# Minibinder variants against protocadherin alpha-12

The target is a cadherin domain of human protocadherin alpha-12.

Target sequence: REREQKVPVSESAPLDSHFPLEGASDADIGVNSLLTYALSLNENFELKIKTKKDKSILPELVLRKLLDREQTPKLNLLLMVIDGGKPELTGSVQIQITVLDVNDNGPAF

Starting binder: SEEEEEVDGKKIKIRIFDPEELEEILGPEAGEKAKEFQIIMVKVGDDDDFEEEYRKNARKRQEKIREFFEEYMEEKEKEEKKKKS

Nothing here is measured in a lab: all structures and outcomes are computed predictions.

## Trial 1: K56R

Binder K56, in helix 3, makes no lasting target contact. Does K56R give a stronger binder, a weaker one, or no change?

Prediction: No real change. Arginine keeps the charge and also stays clear of the target. The starting design remains the incumbent.

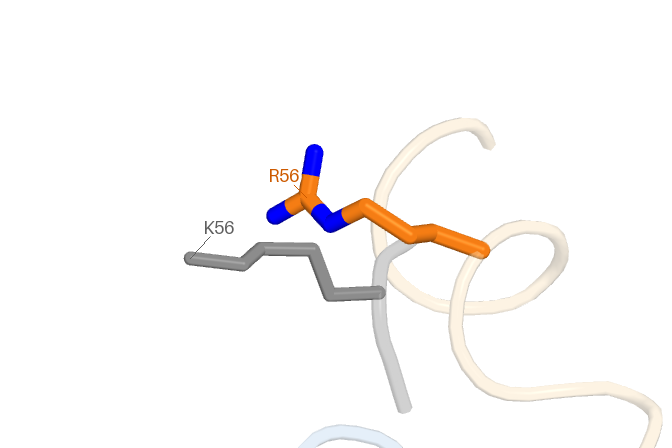
K56R, with the old side chain gray and the new orange; target residues, blue in close-ups, are too distant to appear here. In every panel, a dashed line is a polar contact in that particular model; the text counts only contacts that most of the models share.

## Trial 2: E36D+M41G+K60R

Binder E36 (helix 2) shares a backbone hydrogen bond with target L41, M41 (strand 3) grazes target L35 and T36, and K60 (helix 3) has no regular partner. Does E36D+M41G+K60R hurt binding?

Prediction: No, binding is essentially unchanged. D36 keeps the bond, which needs no particular side chain, and G41 still grazes the same residues. R60 reaches target P87, but the incumbent stays.

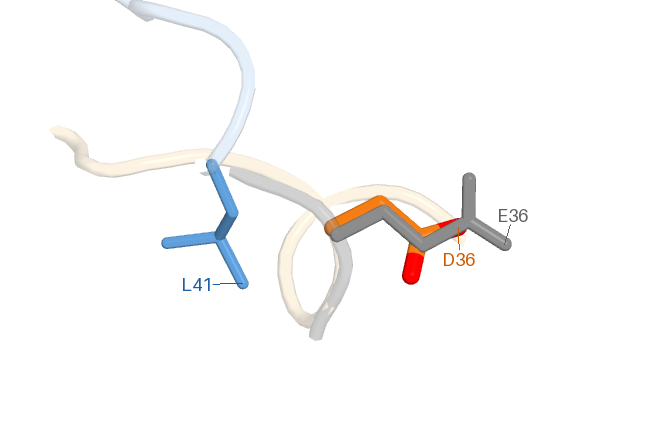
E36D beside target L41.

## Trial 3: K35M

Binder K35, in helix 2, only brushes target L41. Is binding increased, decreased or unchanged by K35M?

Prediction: About unchanged. Methionine meets L41 just as lightly, suggesting a peripheral position. The mutation is dropped.

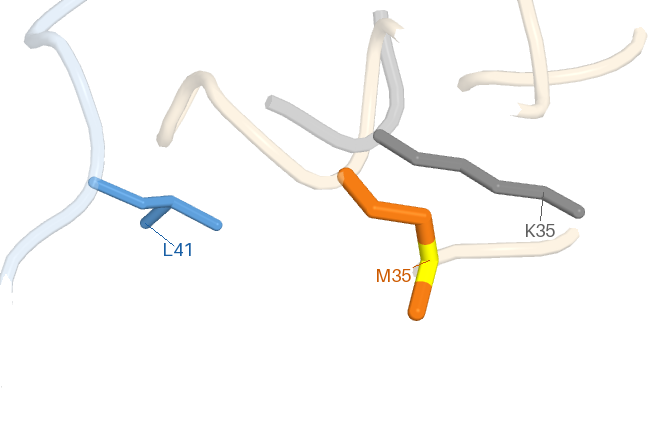
K35M beside target L41.

## Trial 4: F50L

Binder F50, in helix 3, rests against target N32. Does F50L strengthen the binder's hold?

Prediction: Yes, greatly, and this variant becomes the incumbent. L50 has no persistent target contact, and some packing elsewhere disappears, so the contacts do not explain the gain.

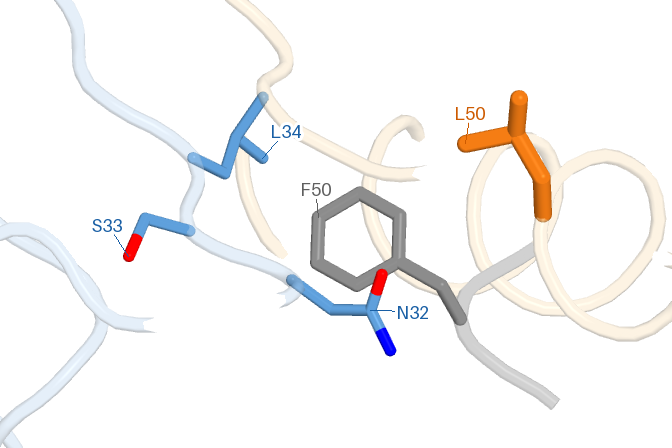
F50L near target N32, S33 and L34.

## Trial 5: K60F

Binder K60, in helix 3, still lacks a target partner. Is K60F expected to strengthen, weaken or preserve binding?

Prediction: It weakens binding, by this estimate. F60 finds no partner either, so it may leave a hydrophobic ring exposed where lysine suits the solvent. The incumbent stands.

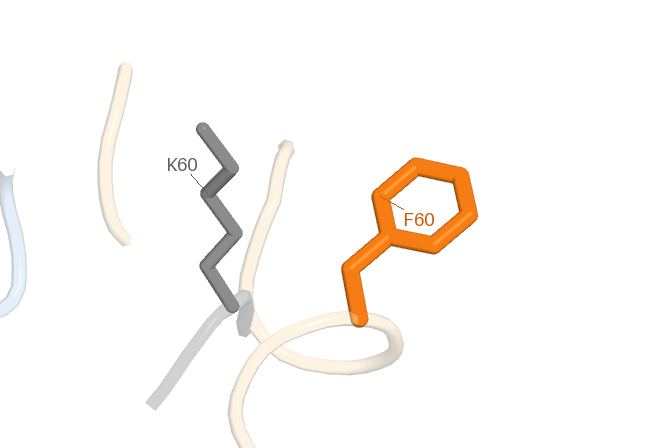
K60F, with no target residue near enough to show.

## Trial 6: L50F+Y54I+K60F

In the incumbent's helix 3, L50, Y54 and K60 all lack stable target contacts. Is L50F+Y54I+K60F bad news for binding?

Prediction: No, binding rises, and all three mutations carry forward, undoing F50L. F50 and I54 lie against target L34, while F60 meets target I82 and P87. Binder D8 also gains a salt bridge to target K55. Since K60F alone is unfavorable, its ring may help only when the surrounding helix seats it on this hydrophobic patch, but no single mutation can be credited.

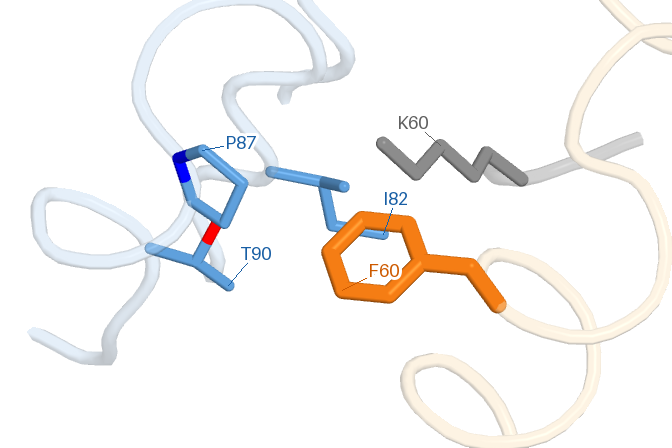
K60F with target I82, P87 and T90.

## Trial 7: N57K

Binder N57, in helix 3, has no consistent target contact. Where does N57K belong: stronger binder, weaker binder or no change?

Prediction: Weaker binder, so it is dropped. K57 touches target L34 and forms a salt bridge with target E88, but the binder shifts and its D8 loses the bridge to target K55. The rearrangement may cost more than the new pair supplies.

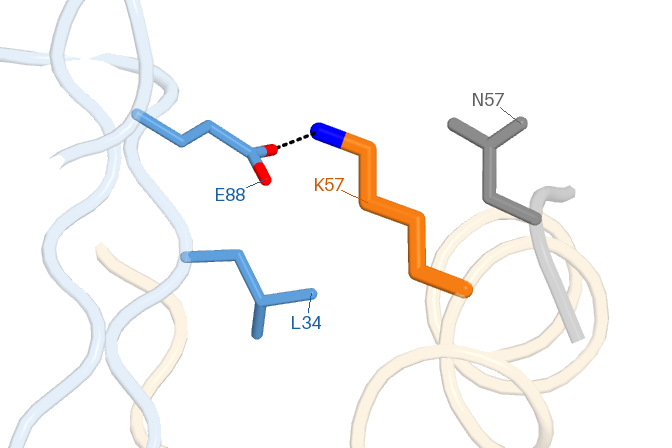
N57K with target L34 and E88.

## Trial 8: F37L+E53K+E75F

Binder F37 (strand 3) covers target A38, L39 and S40. In helix 3, E53 skims target N32 and L34, and E75 hydrogen-bonds to target Q94. Does F37L+E53K+E75F hurt binding?

Prediction: Yes, severely, and the incumbent stays. L37 and K53 make only glancing contact, while F75 lies against target N76, L77 and Q94 without the hydrogen bond. Losing that bond and F37's broad ring are plausible causes, though neither is isolated.

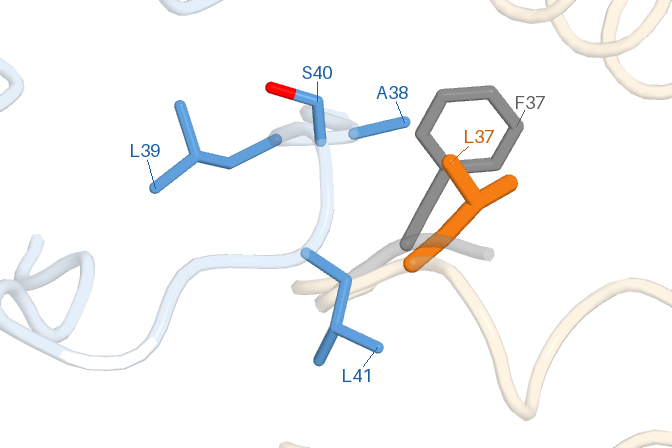
F37L with target A38, L39, S40 and L41.

## Trial 9: F37I+V44Y+E75N

Binder F37 covers target A38 to S40, V44 (also strand 3) touches target I29 and V31, and E75 bonds to target Q94. Does F37I+V44Y+E75N leave binding increased, decreased or unchanged?

Prediction: Decreased, so the set is discarded. N75 keeps the hydrogen bond and Y44 meets target I29 and G30, but I37 hardly reaches the target. An aliphatic side chain again seems a poor substitute for F37, although the other mutations may contribute.

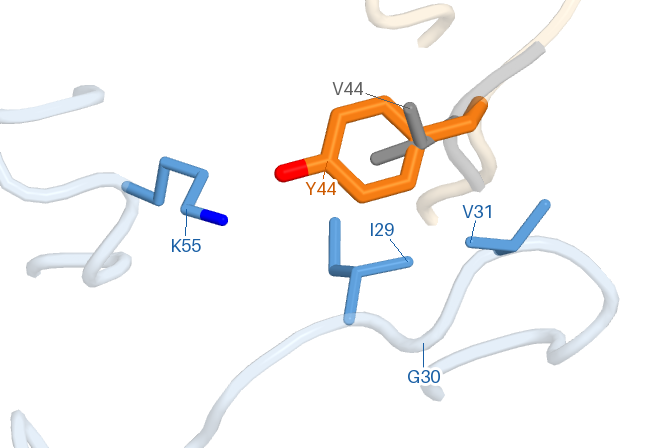
V44Y with target I29, G30, V31 and K55.

## Trial 10: I14V+K35F+Q38K

Binder I14 (strand 2) contacts target I49, and K35 brushes target L41. Binder Q38 (strand 3) touches target L39 and L41 and hydrogen-bonds to the backbone of target F45 and L47. Does I14V+K35F+Q38K tighten the binder's hold?

Prediction: No, binding gets much weaker, and the incumbent remains. V14 and F35 keep their predecessors' contacts. K38 retains backbone pairing with target L39 and gains a salt bridge to target E46, but loses the bonds to F45 and L47. That is the likeliest cost, since lysine cannot both donate and accept hydrogen bonds as glutamine's amide does.

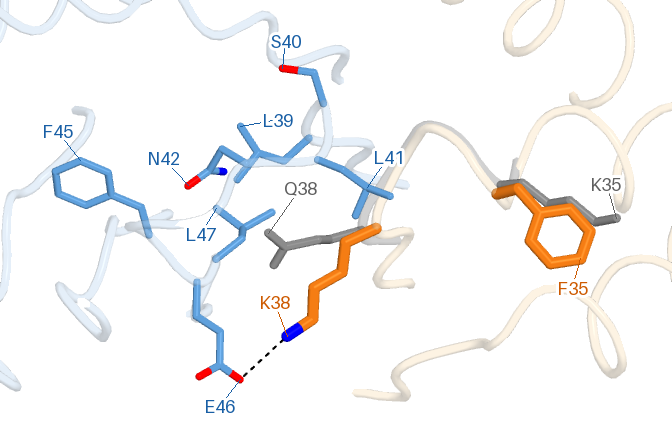
Q38K and K35F with target L39, L41, F45, E46 and L47.

## Trial 11: F68Q

Binder F68, in helix 3, lies across target M80, I82, T90, G91 and S92. What is the best estimate for F68Q: stronger, weaker or preserved binding?

Prediction: Far weaker, so F68 stays. Q68 only grazes target M80 and T90. A polar amide probably cannot replace the ring's flat, nonpolar cover over these strands.

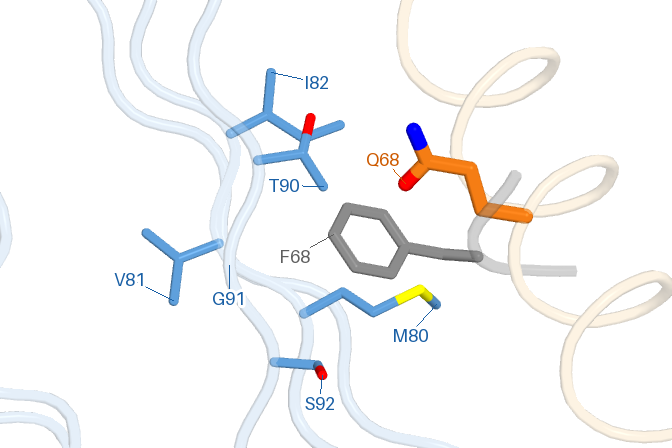
F68Q with target M80, I82, T90 and S92.

## Trial 12: M41V+V42F+R61Y

In binder strand 3, M41 touches target L34 and T36, while V42 sits among target I29, Y37 and I49. Binder R61 (helix 3) leans on target L34. Does M41V+V42F+R61Y spell trouble for binding?

Prediction: Yes, binding suffers, and the set is dropped. V41 keeps the same partners, Y61 moves to target I82, and F42 exchanges target I29 for L35 and I57 while keeping its backbone bond to L35. The ring may crowd a site suited to valine, but the contacts give no clear cause.

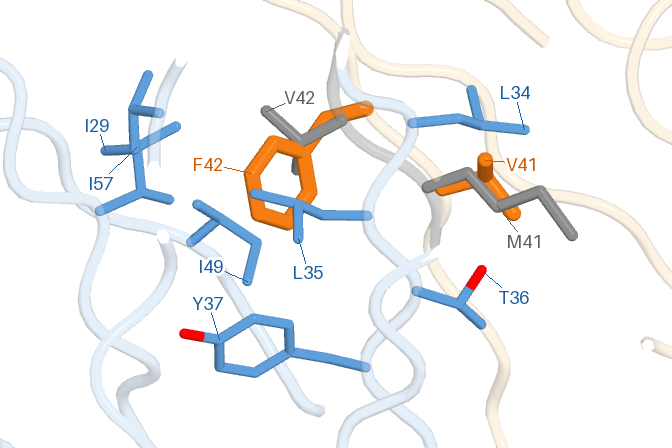
V42F and M41V with target I29, L34 to Y37, I49 and I57.

## Trial 13: I12S+V44M+K64L

Binder I12 (strand 2) contacts target T51, V44 meets target I29 and V31, and K64 (helix 3) lies along target I82 and T90. Does I12S+V44M+K64L make the binder stronger, weaker or no different?

Prediction: Weaker, and the incumbent holds. S12 lets go of T51, and L64 retains only I82. M44 keeps I29 and adds a backbone bond to target S33. The binder shifts and loses its salt bridge to target K55, which, with the thinner packing at 12 and 64, may explain the decline.

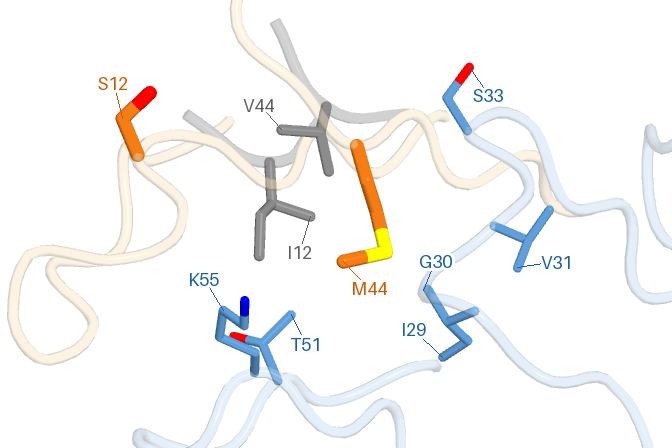
V44M and I12S with target I29, V31, S33 and T51.

## Trial 14: D8Q+I14L+F68N

Binder D8, in a loop, forms the salt bridge with target K55, I14 touches target I49, and F68 covers the patch around target M80. Does D8Q+I14L+F68N hurt binding?

Prediction: Yes, badly, so none is kept. Neutral Q8 loses the bridge, L14 switches to target T51, and N68 retains only M80. Given F68Q, losing the ring could account for much of this.

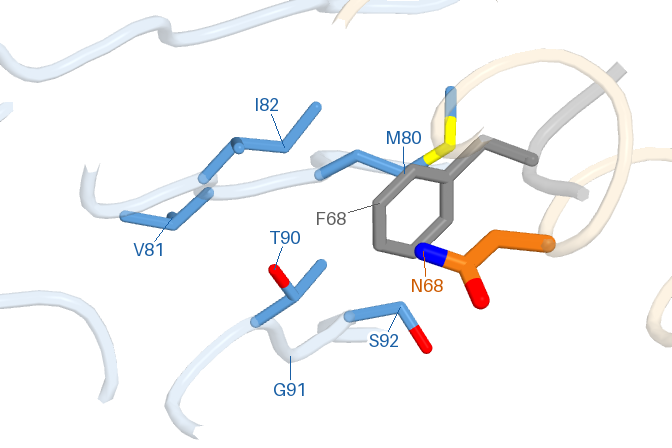
F68N with target M80, I82, T90 and S92.

## Trial 15: F68L

Binder F68 spans target M80, I82 and T90 to S92. With F68L, is binding increased, decreased or unchanged?

Prediction: Sharply decreased, and the incumbent stays. L68 reaches only M80, and the salt bridge to target K55 disappears. Hydrophobicity alone seems insufficient: like glutamine and asparagine, leucine lacks the ring's breadth.

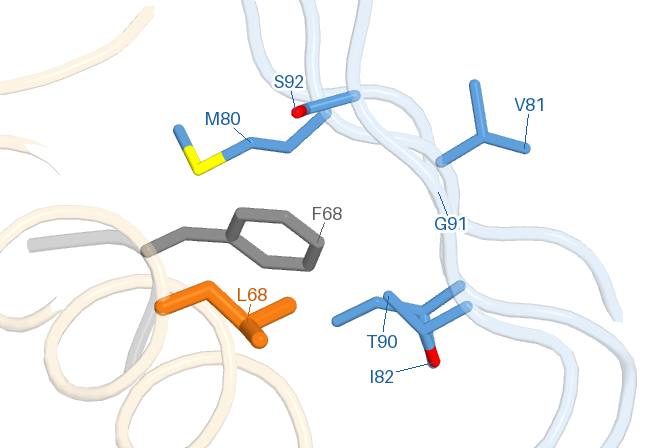
F68L with target M80, I82, T90 and S92.

## Trial 16: R61I

Binder R61, in helix 3, rests on target L34. Does R61I strengthen the binder's hold?

Prediction: Yes, it strengthens binding and is kept. I61 only skims target L34, T36 and I82, so added contacts do not explain the gain. A compact, uncharged side chain may better suit this largely nonpolar neighborhood.

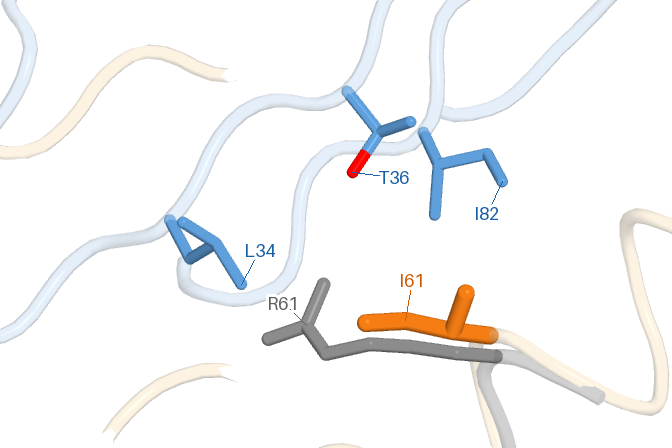
R61I with target L34, T36 and I82.

## What does this target want from a binder?

The best design overall is the start plus Y54I+K60F+R61I, and it is predicted to bind far better than the start.

Final binder: SEEEEEVDGKKIKIRIFDPEELEEILGPEAGEKAKEFQIIMVKVGDDDDFEEEIRKNARFIQEKIREFFEEYMEEKEKEEKKKKS

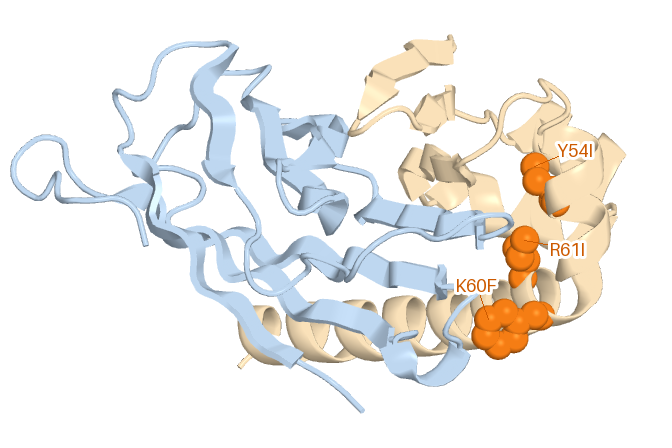
The final complex, with the target pale blue, the binder pale orange and the side chains changed from the start as orange spheres.

The predictions favor a binder strand whose positions 38, 40 and 42 pair with the backbone of target L39, Y37 and L35. Along it, they prefer phenylalanine at 37, glutamine at 38 to bond with the backbone of target F45 and L47, and perhaps a compact valine at 42, though these preferences come from combined mutations.

On binder helix 3, the clearest preference is phenylalanine at 68, over target M80. The predictions also favor isoleucine over arginine at 61, and F50, I54 and F60 as a group, near target L34, I82 and P87. The value of phenylalanine at 50 and 60 depends on the neighboring residues.

Binder positions 35, 36 and 56 tolerate methionine, aspartate and arginine, respectively. The predictions argue against smaller or polar replacements for the rings at 37 and 68, hydrophobic rings with nothing to rest on, and new salt bridges that displace existing bonds, such as the one between binder D8 and target K55.